# Nanobody design against a Eubacteriales HTH cro/C1-type domain-containing protein

Target, the HTH cro/C1-type domain-containing protein (possibly one domain of it): MPKEQIVCRRLKGLMAENDITVQNLSKKMGISEELLEQKINGGCDWLFVETMFIVKEFGFSEVKEVFPELY

Starting nanobody (both chains are numbered sequentially): QVQLQESGGGLVQAGGSLRLSCAASGRTSSIDSMGWFRQAPGKEREFVATINLEFDYTYYTDSVKGRFTISRDNAKNTVYLQMNSLKPDDTAVYYCAADTEGRLRPTSEEEYAYWGQGTQVTVSS

Computed backbone of the complex, before any changes:
């Protein structure tokens, strides 16, 4: 069964509101811009540690607050 | 080396409830998530639910949302699937599986390294 591709729209909104680019975030995460863009647009799966890193960067504590589409 | 053993399957009338258990043994510290799949006769095995053991992140296939709940018991390395409002379409062999790679949403069979033998759930109309 093909896996559903899920676009992380809430994260995109948070990035836009805070003027955070894929370049900025990928650098902080230690991954390539291409890989991060794929994960945001549903082309590559997330690891828990990646989502928690981003959640903390925006000042939240739960995955659902930044990634509601993955619930 | 992880071994998974399901239990709790059986025959139940439509609208009824059943609770499945999956006990993990062996190198259980390597498990990041546990999940349930099911296979009805003549169909491919399909994802049902998953839980991350550290973060308690849960995810369900659409057809079971609101009816099934996945949970865990740390003391026994046991995962449960509480199945409420059962329908004949829920009839299947239910398999427990374990992911060791720390994936957020491991909904594909290929993402799970370890599998149980399965337990039969039959829902009569």

All structures, and every verdict on whether a change strengthens, weakens or maintains binding, are computed rather than measured.

## 1. P106S

P106, in the binder's CDR3, grazes target K3. The sequence containing P106S is predicted to bind more loosely and is not retained. Its complex cannot be placed reliably, and so marginal a contact does not explain the loss.

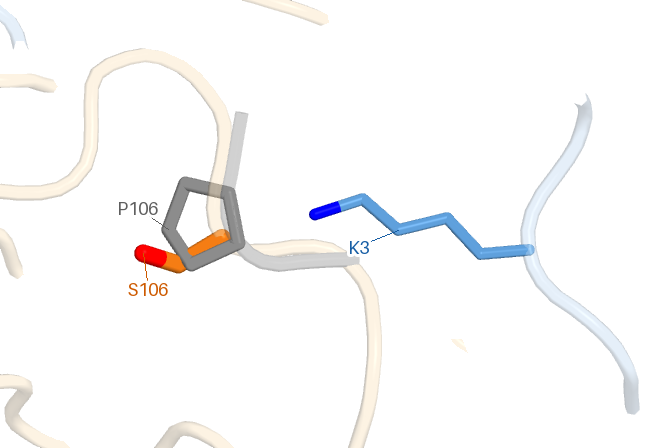
P106S beside target K3, with the old side chain gray, the new one orange and target residues blue. Only one of the repeated predictions is pictured each time, with dashes for its possible hydrogen bonds; some don't hold up in repeat predictions, and the text doesn't count them.

## 2. P106W/T107S/S108N

All three CDR3 residues lightly touch target K3, and S108 also brushes target M1. The predicted effect is unfavorable, so the parent sequence stays. No dependable binding arrangement emerges, and the three contributions cannot be separated.

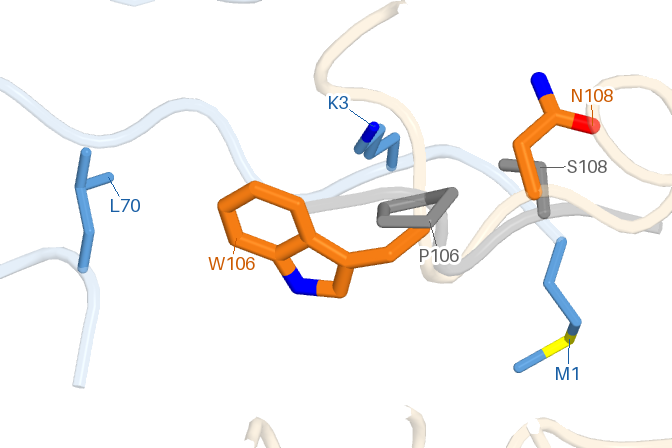
P106W and S108N overlaid on the parent's pose, with target M1, K3 and L70.

## 3. N52I

Binder N52, in CDR2, rests against target F48. The computed call on N52I is worse, and it is dropped. The binding geometry becomes uncertain. Although isoleucine is hydrophobic, its branched shape may fit poorly beside this ring.

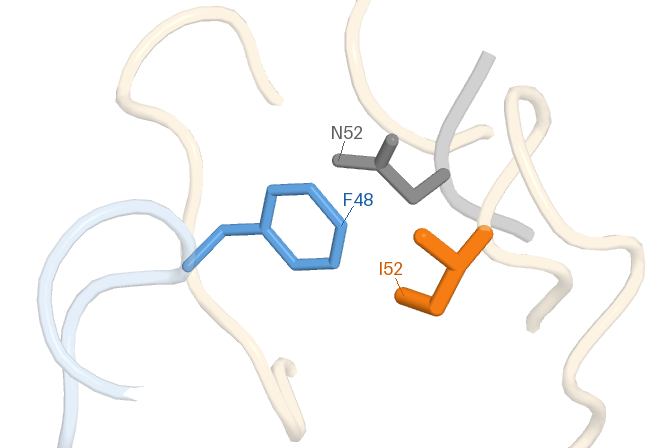
N52I beside target F48.

## 4. R105Y/S108R/E111Q

In CDR3, R105 hydrogen-bonds through its backbone to target K3, bonds to the target E4 backbone and contacts target I6. S108 skims target M1 and K3, while E111 forms a salt bridge with K3 and lies near the like-charged target D45.

Predicted binding is impaired, and the parent sequence stands. The complex is unresolved. Removing an acid and adding an arginine near target K3 may be costly, but no change is isolated.

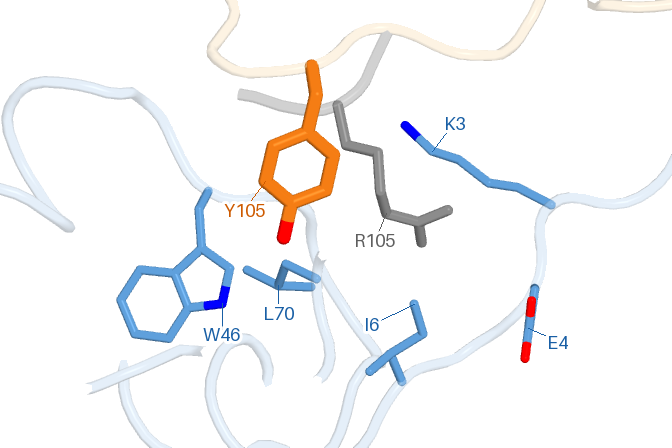
R105Y overlaid on the parent's pose, with target K3, E4, I6, W46 and L70.

## 5. D99E/L104V/P106S

In CDR3, D99 has no persistent target contact and P106 grazes target K3. L104 forms a backbone-to-backbone hydrogen bond with target W46 and lies against target W46, F48 and L70.

This candidate is predicted to outbind the parent sequence and replaces it. V104 keeps those contacts and adds target L47, while E99 and S106 make no lasting ones. Binder R103 and R105 gain salt bridges with target D45 and E4, respectively. The loop may seat better, but no single change can be credited. P106S, unfavorable alone, is evidently tolerated in this combination.

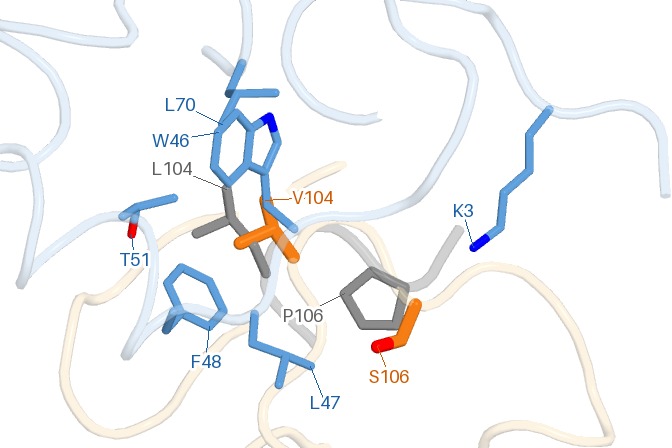
L104V and P106S with target K3, W46, L47, F48, T51 and L70.

## 6. G102V

Binder G102, in CDR3, shares a backbone hydrogen bond with target F48. The sequence containing G102V is predicted to bind far more loosely and is discarded. No credible placement is found. Such a close backbone approach may need glycine's small size or conformational freedom.

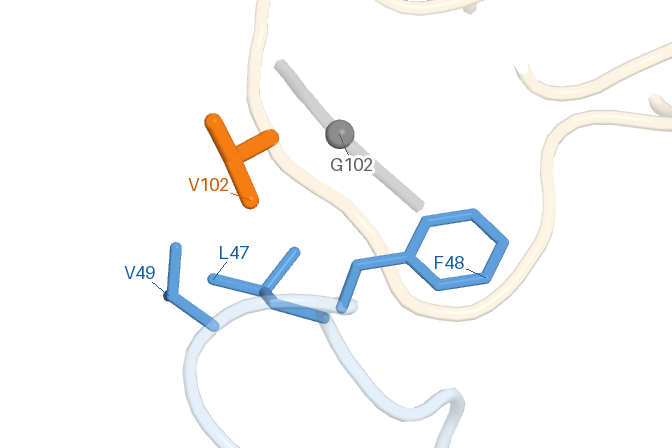
G102V overlaid on the parent's pose, with target L47, F48 and V49.

## 7. E110D

Binder E110, in CDR3, makes no consistent contact with the target. E110D has essentially no predicted effect, and the parent sequence is kept. D110 is equally uninvolved, as fits a shortened acid outside the main contact area.

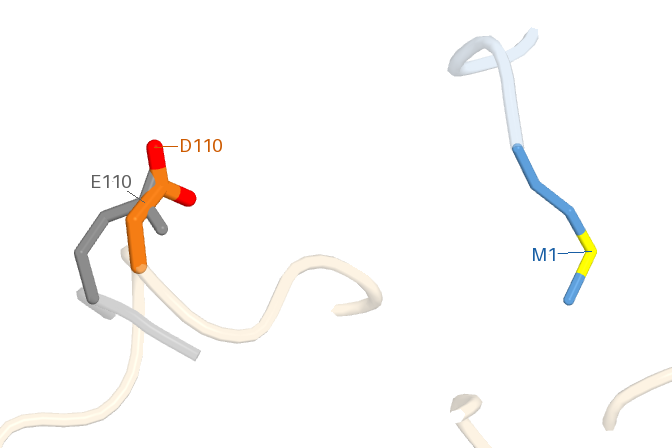
E110D with target M1.

## 8. G102S

This change adds a small polar side chain to the glycine that bonds to the target F48 backbone. The computed call is far worse, so G102 stays. The complex is again poorly defined, suggesting that even a small side chain is too much.

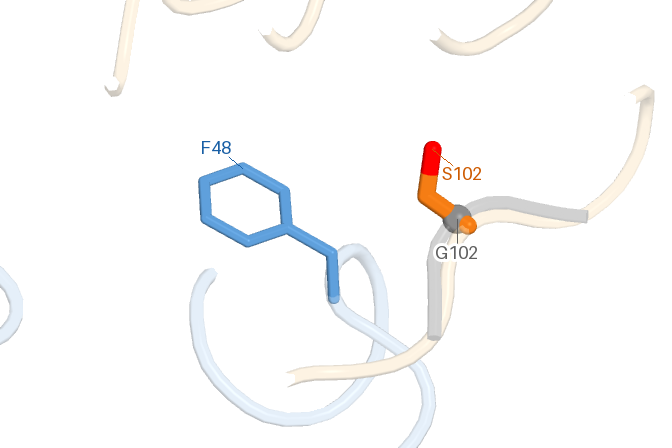
G102S beside target F48.

## 9. V104L

Binder V104 bonds to the target W46 backbone and nestles against target W46, L47, F48 and L70. Restoring leucine impairs predicted binding, and valine is retained. No trustworthy pose results. With E99 and S106 present, the shorter side chain apparently fits this hydrophobic patch better.

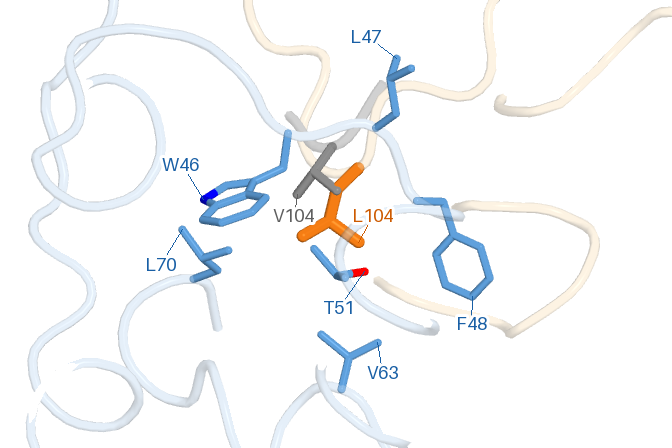
V104L with target W46, L47, F48, T51, V63 and L70.

## 10. S108L

Binder S108 makes only glancing contact with target K3. The binder with S108L is predicted to outperform the parent sequence and takes its place. L108 packs against K3, probably using the hydrocarbon stretch of the lysine, which serine is too short to cover.

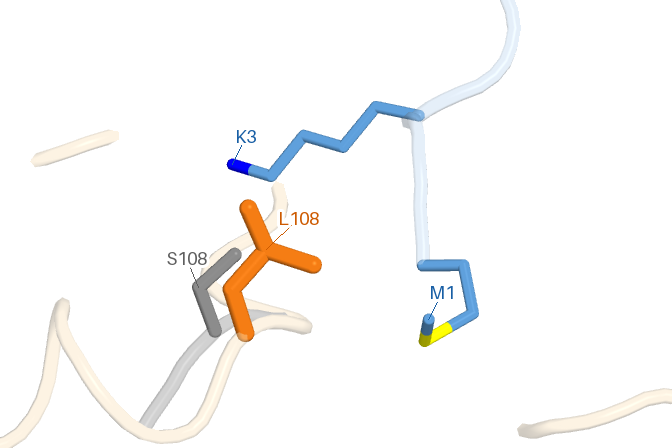
S108L with target M1 and K3.

## 11. G102L

Leucine replaces the binder glycine whose backbone pairs with target F48. This sequence is expected to bind much more loosely and is set aside. Its position on the target is uncertain, consistent with a site that accommodates side chains poorly.

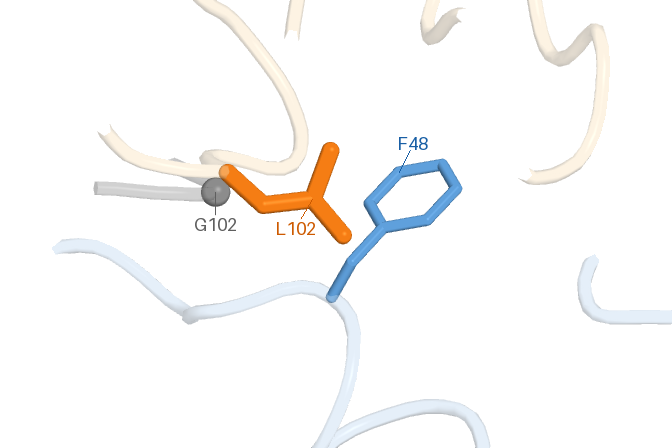
G102L beside target F48.

## 12. R103I

Binder R103, in CDR3, forms a salt bridge with target D45 but also sits near the positive target K3. R103I is predicted to be strongly favorable and joins the parent sequence.

I103 lies against D45. Binder R105 exchanges its salt bridge with target E4 for a hydrogen bond to that residue's backbone and gains contact with target L70. Relief of repulsion from K3, together with the new packing, probably outweighs the lost salt bridges.

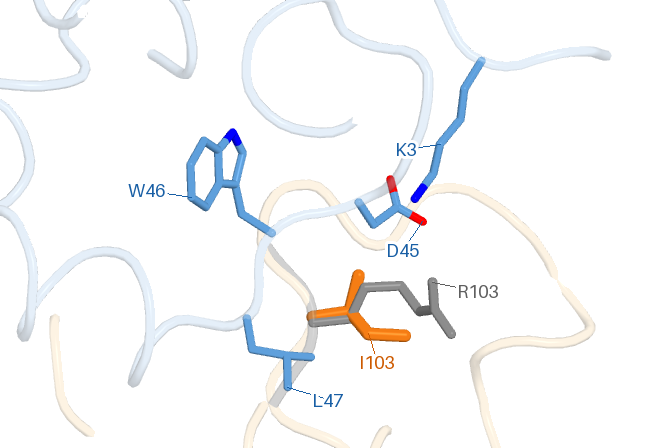
R103I with target K3, D45, W46 and L47.

## 13. G102K

A long, positive side chain replaces binder G102, the backbone partner of target F48. The computed call is far worse, and the change is rejected.

The backbone hydrogen bond survives, but binder Y57 loses its packing against target L70, and binder V104 loses target L47. A side chain here may therefore disturb the surrounding fit even when the bond can form.

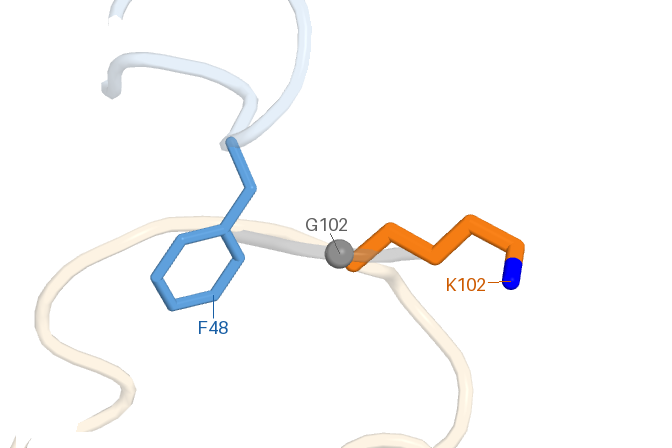
G102K beside target F48.

## 14. Y57F/L108F/E111H

Binder Y57, in CDR2, contacts target F48, L70 and Y71 and hydrogen-bonds to the L70 backbone. L108 lies against target K3, and E111 forms a salt bridge with K3 while near target D45.

Predicted binding is severely impaired, leaving the parent sequence in place. F57 keeps target F48 and Y71 but loses both interactions with L70. F108 touches target P2 as well as K3, while H111 loses the salt bridge and only brushes D45. Binder R105 regains its salt bridge with target E4 but loses its hydrogen bonds to K3 and the E4 backbone. The missing polar anchors plausibly explain the decline, though no change is tested alone.

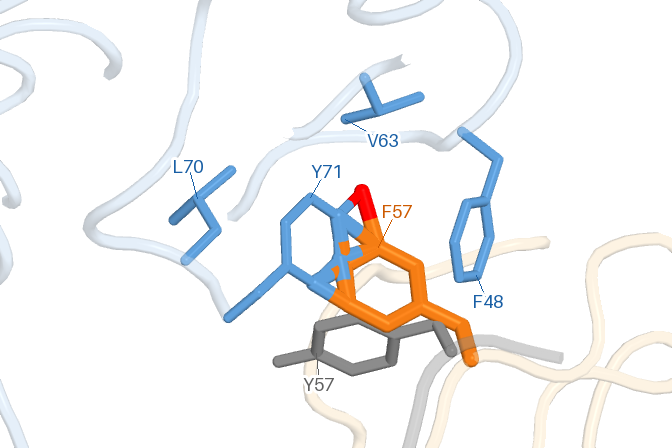
Y57F with target F48, V63, L70 and Y71.

## 15. V104L

Leucine is tested again, now alongside I103 and L108, in place of the valine that engages target W46, L47, F48 and L70. The candidate is predicted to underperform the parent sequence and is not kept.

L104 is modelled on a different surface, bonding backbone to backbone with target K28 and contacting target M29, E50 and F53. Binder R105 loses target L70. This shift again suggests that valine better suits the original patch.

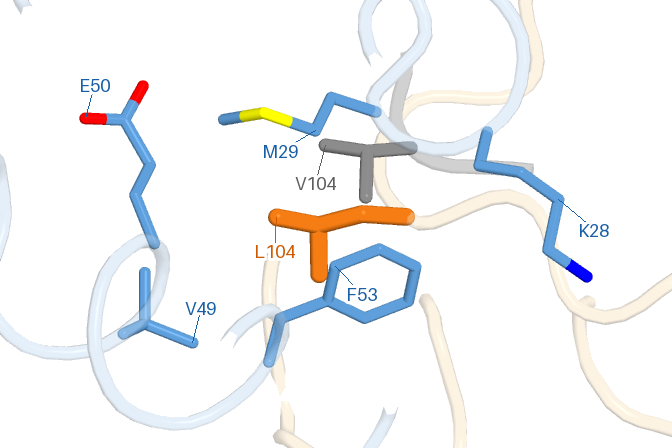
V104L with the parent binder overlaid on the new pose, showing target K28, M29, V49, E50 and F53.

## 16. S33G

Binder S33, in CDR1, just reaches target F48. The sequence containing S33G is predicted to bind more loosely, so serine stays. G33 has no stable target contact, and binder V104 loses target L47. Serine may help support the neighboring CDR3 loop.

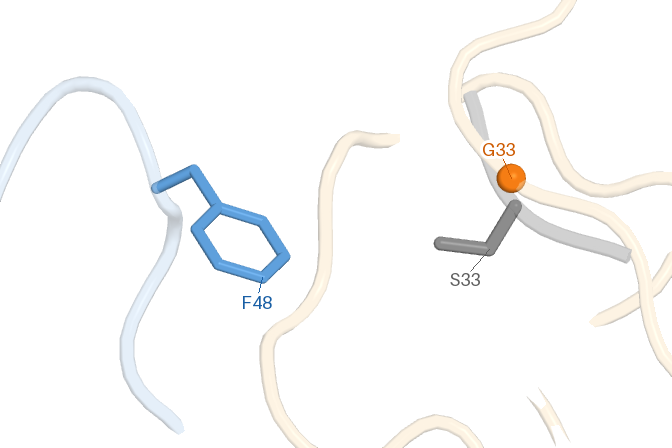
S33G beside target F48.

## Final design and target preferences

The best design is candidate 12, carrying D99E/R103I/L104V/P106S/S108L. It has a confidently modelled interface and is predicted to bind far better than the starting nanobody.

Final sequence: QVQLQESGGGLVQAGGSLRLSCAASGRTSSIDSMGWFRQAPGKEREFVATINLEFDYTYYTDSVKGRFTISRDNAKNTVYLQMNSLKPDDTAVYYCAAETEGIVRSTLEEEYAYWGQGTQVTVSS

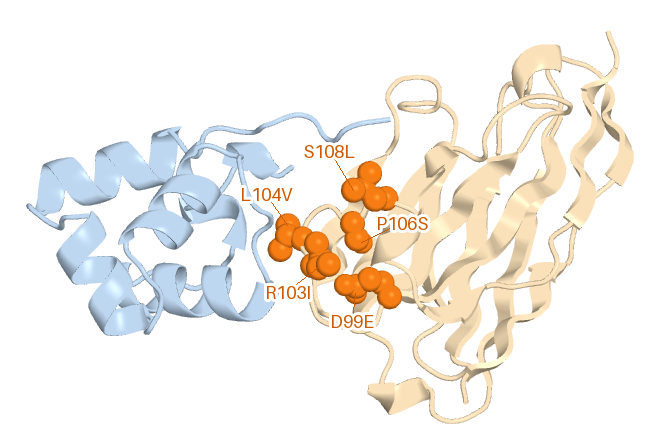
The final complex, with the target pale blue, the binder pale orange and side chains that differ from the start as orange spheres.

The predictions favor a CDR3 that pairs its backbone with target F48 and W46, through glycine at binder position 102 and a compact valine at 104. Around helical target F48, they retain binder S33, N52 and the aromatics F55 and Y57. F55 also meets target M52, and the Y57 hydroxyl can bond to the target L70 backbone.

Near target K3 and D45, the predictions favor aliphatic side chains: isoleucine at binder position 103 and leucine at 108. Binder R105 and E111 supply polar anchors to the target's N-terminal loop, although both are changed only in combinations. Binder position 110 accepts either acid.

The predictions argue most strongly against any side chain at binder position 102. They also disfavor arginine at 103, isoleucine at 52, glycine at 33 and, in the improved loop, leucine at 104.